The surface this binder covers is a stretch of beta strands with a loop alongside, rich in glutamates and dotted with small hydrophobic side chains. It belongs to a beta-hydroxyacyl-ACP dehydratase from Planctomycetota, and our sequence may be just one domain of that protein.

Here is the target: MRLELEIVHLDPDAGRVAATHAVRSQDAYLADHFSGFPILPGVLMLEAMVEAARRLLAQRDPSLGRHVLGRARAIKYGAMVRPGRSLEVEVALHAEPEPGVFEFRGVGTVAEPGEPEPRTAVSGRFTLRPIRQDRG

And here is the starting binder, a nanobody of 115 residues: EVQLVESGGGLVQTGDSLRLSCAASGSNLGRLPVAWFRQAPGKQRELVARVALSDIKNYADFAKVRFTISRDTAKQTVYLQMSSLRPEDTAVYYCAVSWLLTYYWGQGTQVTVSS

Numbering runs straight along each chain, with no antibody scheme. All structures here are computed, and every change in binding is a model's judgement of the predicted interface, with nothing measured.

At the start, the binder's CDR1 lies by target E6, V8 and H9. CDR2 reaches from target E88 to the loop spanning A111 to P118, while CDR3 covers the strands around target R16, E90 and V107. In each round, a script edits the best design so far, which we'll call the incumbent.

We begin with N58→L/W99→R. Binder N58 hydrogen-bonds to the backbone of target E112 and E115, and W99 lies across target R16, V17, E90, V91 and A92. Predicted affinity falls sharply. The model finds no convincing placement for the binder, so there are no new contacts to read. Leucine's side chain cannot hydrogen-bond, and arginine would bring positive charge near target R16; either could be responsible.

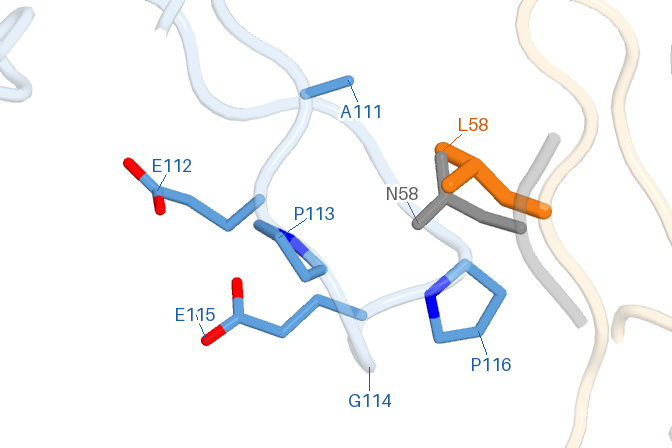
N58→L beside the target loop from A111 to P116, with the old side chain in gray, the new one in orange and target residues in blue. The close-ups each come from a single predicted structure, whose polar contacts are dashed; the text follows the consensus of the predictions, so the two can differ.

Round two tries N28→K/L32→V in CDR1, where N28 grazes target H9 and L32 rests against it. The pair scores below the incumbent. Neither new residue keeps a steady contact, and binder W99 loses target V91 and A92, although L100 picks up target G106. Valine may be too short to reach the histidine, but the lysine could also matter.

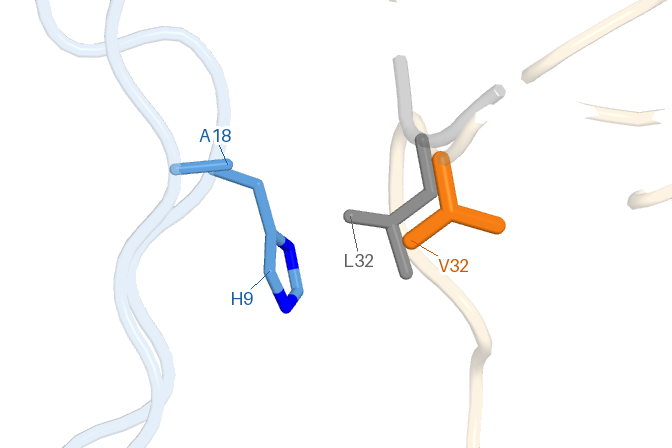
L32→V with target H9 and A18.

Next comes R50→Q/Y59→N. Binder R50 leans on target P118, and Y59 only brushes target P116. The change is predicted to be neutral, so the incumbent stays. Both replacements keep those contacts, and binder N58 adds a hydrogen bond to the backbone of target G114. Apparently this contact with P118 needs no positive charge.

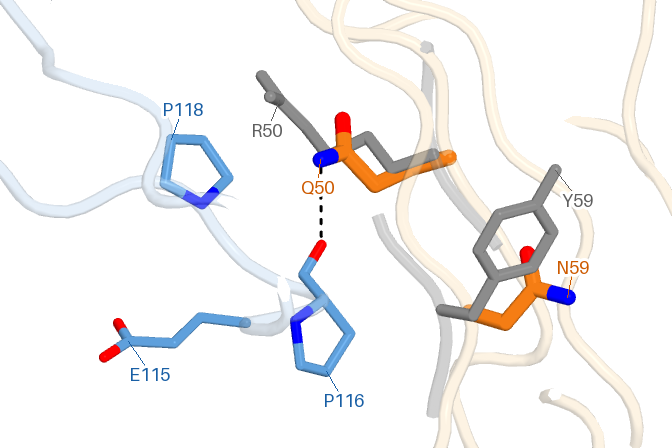
R50→Q/Y59→N near target E115, P116 and P118.

Now consider A52→R/W99→Y. Binder A52 sits at the fringe of target E88, while W99 covers the patch between target R16 and A92. By the model, this variant is much less likely to bind. Yet R52 forms a salt bridge with E88, and Y99 hydrogen-bonds to the backbone of target V17 and V91. Meanwhile, binder R50 shifts its contacts and N58 loses its bond to target E112. The bulky arginine may disturb CDR2, or the tyrosine hydroxyl may be costly to bury. Added polar contacts are no guarantee of a better interface.

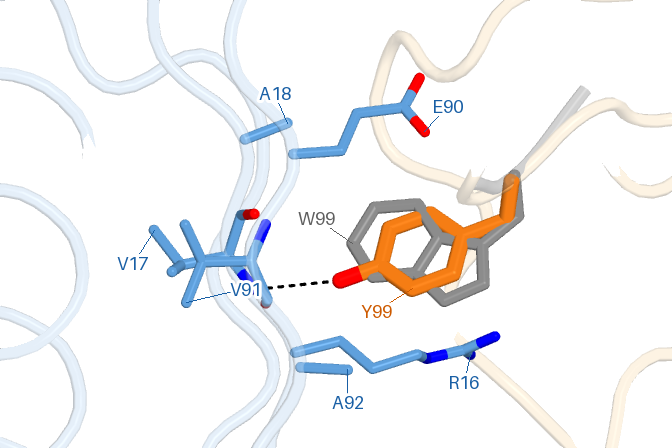
W99→Y among target R16, V17, A18, E90, V91 and A92.

Round five makes a single edit, A52→S, at the alanine that just reaches target E88. Predicted affinity rises, and this becomes the incumbent. S52 hydrogen-bonds to E88, and binder L100 gains a contact with target R105. Here we can credit the edit itself. The likely reason is that serine offers the carboxylate a donor while adding very little bulk.

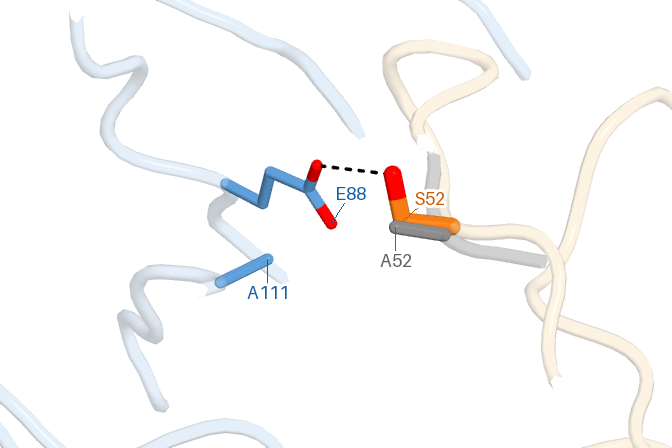
A52→S with target E88 and A111.

With S52 in place, we try N28→G. In this incumbent, binder N28 has a backbone hydrogen bond with target H9. The variant scores about level and is not kept. G28 has no lasting contact, and binder L100 lets go of target R105, so neither interaction seems to count for much.

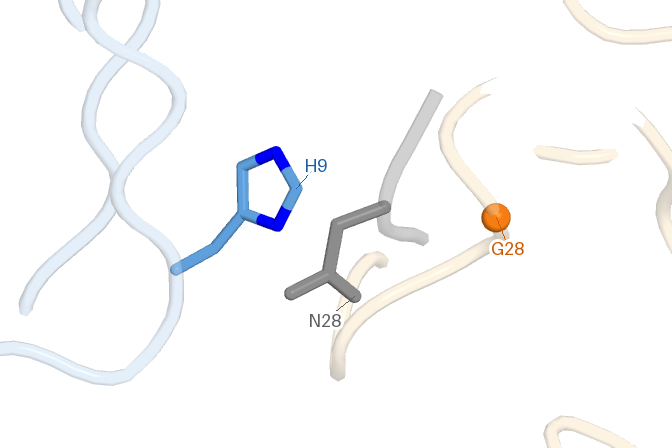
N28→G next to target H9.

Round seven pairs S52→G/N58→D, changing the binder's hydrogen-bond partners for target E88 and for the loop backbone at E112 and E115. This is expected to reduce affinity. G52 loses the target, and D58 stays against E115 and P116 without the hydrogen bonds. Binder L53 also loses its backbone bond to E88. Both edits remove a donor, and aspartate adds negative charge beside an acidic loop, so both are plausible causes.

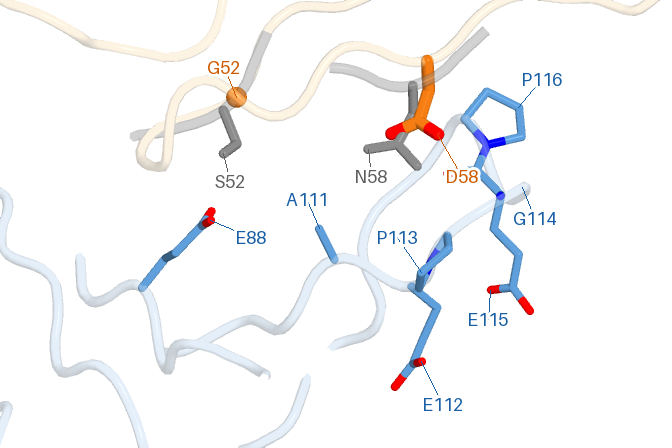
S52→G/N58→D with target E88 and the loop from A111 to P116.

Then we have L53→V/N58→E. Binder L53 nestles against target V8, A18 and E88 and makes a backbone hydrogen bond with E88; N58 holds the target loop. The result scores far below the incumbent. V53 gives up A18 and the backbone bond, and touches target T20. E58 lies along target P113 to P116, bonding to the backbone of G114 in place of E112 and E115. A shorter, branched side chain may fit the strands poorly, and the added acid may be repelled by the loop.

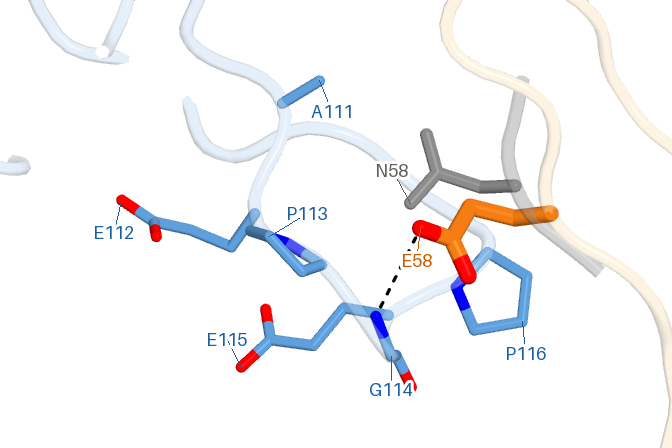
N58→E along the target loop from A111 to P116.

Round nine brings S54→A/W99→F. Binder S54 hydrogen-bonds to target E88 through both side chain and backbone, and W99 spans target R16, V17, E90, V91 and A92. The model finds this variant more likely to bind, and it takes over as incumbent. A54 still touches E88, without the hydrogen bonds. F99 keeps R16, E90 and A92, and binder L100 gains target G106. A smaller nonpolar ring may let CDR3 settle more comfortably, though we cannot divide the credit between the edits.

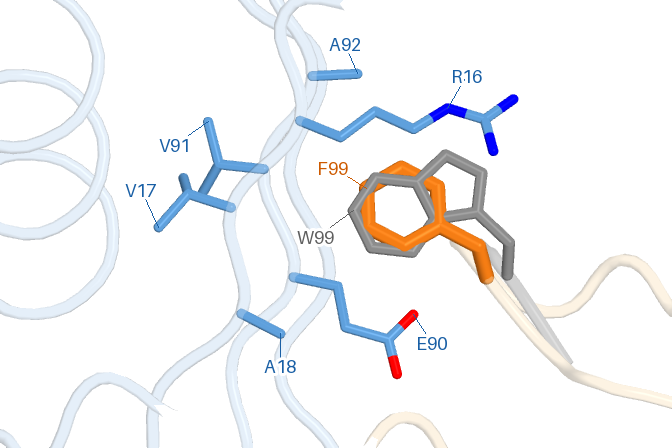
W99→F with target R16, V17, A18, E90, V91 and A92.

On that background comes L29→R/F99→S. Binder L29 meets target H9 through a backbone hydrogen bond, and F99 rests on target R16, E90 and A92. The pair is predicted to be strongly deleterious. R29 keeps the backbone bond and S99 hydrogen-bonds to R16 and E90, but the ring's packing is gone, and binder L32 loses H9. Small polar contacts probably cannot replace that covered surface, although the arginine may also unsettle CDR1.

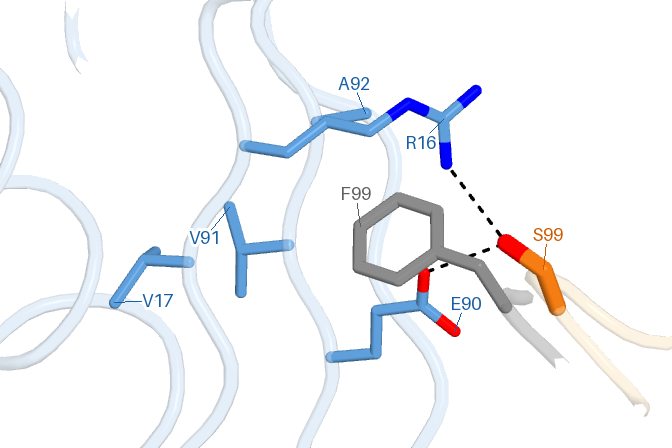
F99→S amid target R16, V17, E90, V91 and A92.

Round eleven is L53→Y/I56→V. Binder L53 now touches target V8, A18, E88 and E90, and I56 touches target A111. Predicted affinity drops. Y53 keeps the same neighbours and hydrogen-bonds to E90, but loses the backbone bond to E88. V56 loses A111, and binder R31 loses a backbone bond with target V8. Perhaps the larger ring nudges the binder out of position.

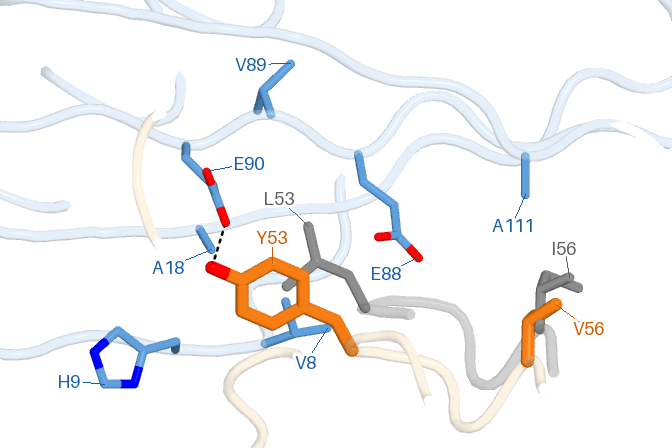
L53→Y/I56→V with target V8, H9, A18, E88, V89, E90 and A111.

Now I56→V appears alone, trimming the side chain that meets target A111. Predicted affinity holds steady, and the incumbent stays. This time V56 keeps the contact, which points to the tyrosine as the likelier cause of the previous round's drop.

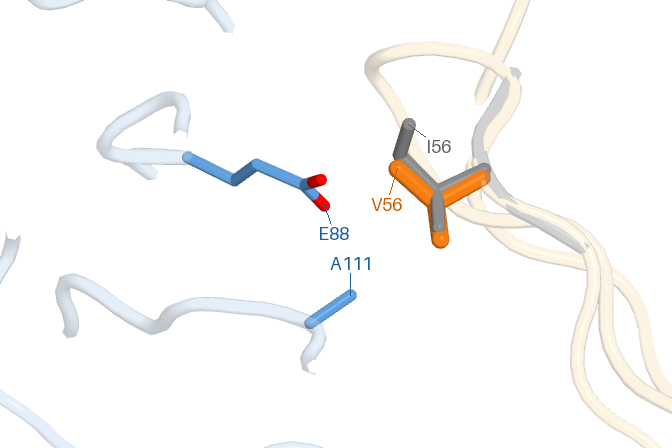
I56→V with target E88 and A111.

In round thirteen, L29→V/I56→V alters the binder residues that bond to target H9 and touch target A111. The pair is predicted to be neutral. Both contacts survive, as we might expect at position 29, where the bond comes from the backbone.

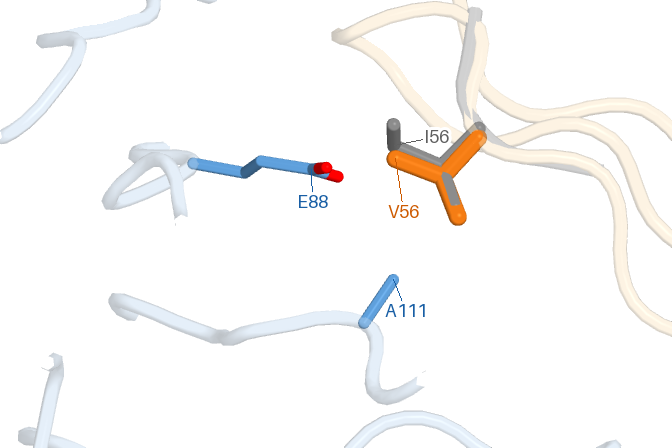
I56→V, from the pair with L29→V, near target E88 and A111.

Next is L32→I/L53→F, replacing the binder's leucine against target H9 and its leucine among target V8, A18, E88 and E90. This is expected to reduce affinity greatly. Both new side chains keep those neighbours, but F53 lacks the backbone bond to E88, and binder A54 slips off that glutamate. Valine, tyrosine and phenylalanine at 53 have all lost this bond, suggesting that leucine's shape positions the backbone well. The isoleucine may share the blame.

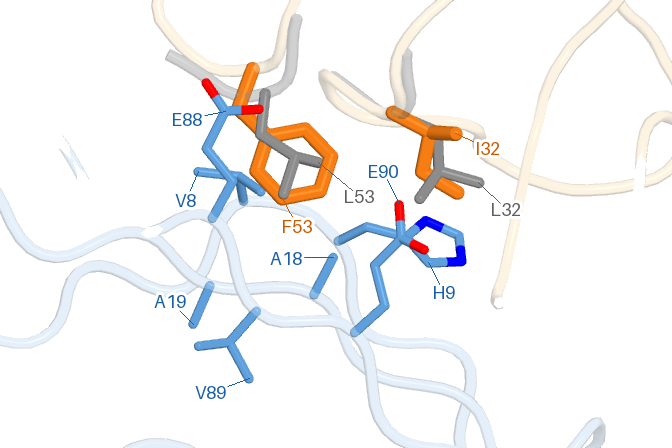
L32→I/L53→F with target V8, H9, A18, A19, E88, V89 and E90.

Round fifteen combines I56→V/K57→L. Binder I56 meets target A111, while K57 has no consistent partner. By the model, binding is about as likely as before. V56 retains A111 and L57 finds nothing to hold, so the lysine's charge seems to matter little.

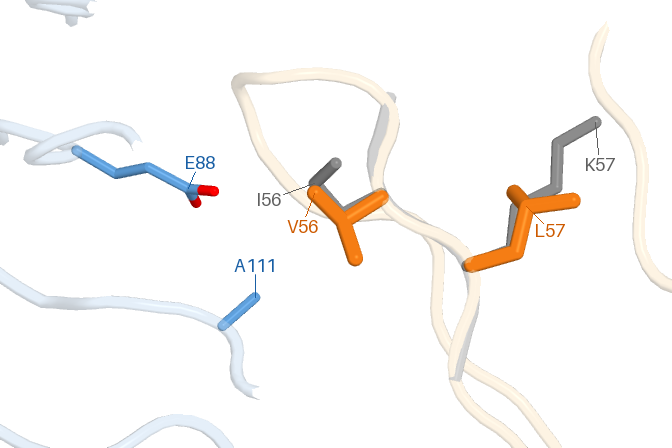
I56→V/K57→L near target E88 and A111.

Then comes A54→S/K57→T, changing the binder's alanine against target E88 and the unengaged lysine. It scores much the same as the incumbent and is set aside. S54 regains its hydrogen bonds to E88, while T57 stays clear of the target. Those bonds may only repay the cost of shedding water. This hints that phenylalanine mattered more in round nine, although the threonine keeps the comparison from being clean.

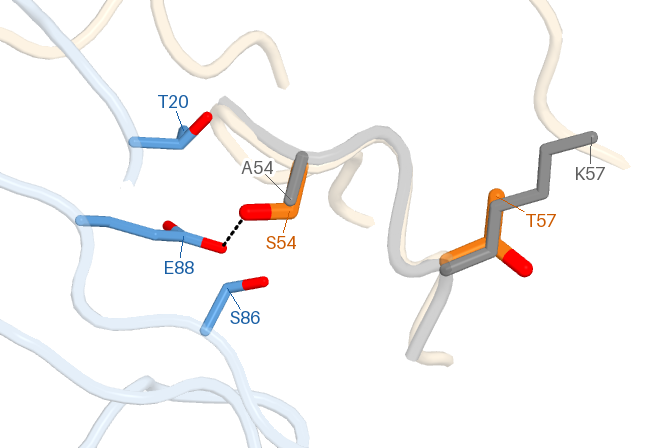
A54→S/K57→T with target T20, S86 and E88.

Round seventeen tries P33→A/V34→M in CDR1. Binder P33 skims target E90, and V34 has no steady contact. The pair is predicted to be beneficial and becomes the incumbent. Neither new residue engages the target; binder N28 gains a backbone bond with target H9, and A54 packs less against target E88. These contacts do not explain the gain, which might come from a change in how the loop is supported.

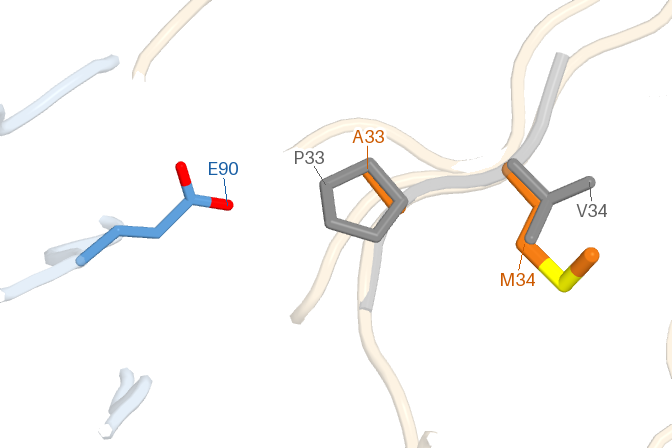
P33→A/V34→M near target E90.

That design is the best overall. It carries P33→A/V34→M/A52→S/S54→A/W99→F and scores far above the start, with an interface the model predicts confidently.

Its sequence is: EVQLVESGGGLVQTGDSLRLSCAASGSNLGRLAMAWFRQAPGKQRELVARVSLADIKNYADFAKVRFTISRDTAKQTVYLQMSSLRPEDTAVYYCAVSFLLTYYWGQGTQVTVSS

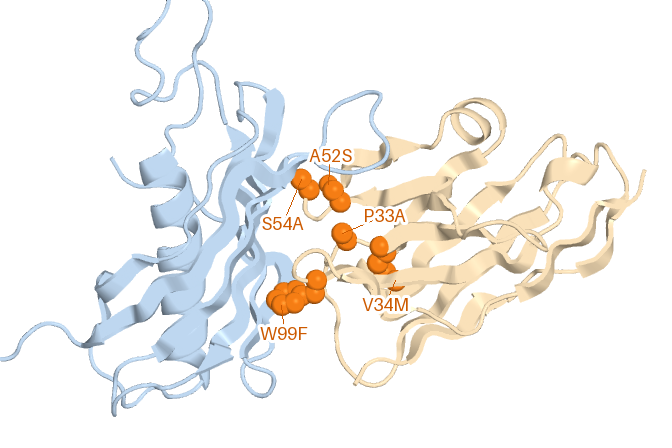
The whole final complex, with the target in pale blue, the binder in pale orange and the side chains that differ from the start as orange spheres.

So what does this target want? Around target E88, the predictions favor a small hydrogen-bond donor at binder 52, serine being the one edit shown to help by itself. Beside it they favor leucine at 53, fitted against target V8 and A18 with its backbone bonded to E88. Either alanine or serine serves at 54. At binder 58 they favor asparagine, a neutral donor for the backbone of the acidic loop. At 99 they favor a nonpolar aromatic ring over target R16, E90 and A92, with phenylalanine in the best design.

In CDR1, the favored design keeps leucine at 32 against target H9, and has alanine and methionine at 33 and 34. Binder R31 pairs with target E6, L100 and L101 cover target V107, and L47 meets the target loop, but these were never varied. Positions 28, 29, 50, 56, 57 and 59 each tolerate at least one substitution.

The predictions lean against acids or leucine at 58, arginine or glycine at 52, aromatics or valine at 53, beta-branched residues at 32, and arginine, serine or tyrosine at 99. All of those came in paired edits, so treat them as cautions. On this surface, the model seems to favor a well-fitting side chain that preserves the backbone hydrogen bonds over one that merely adds a polar contact.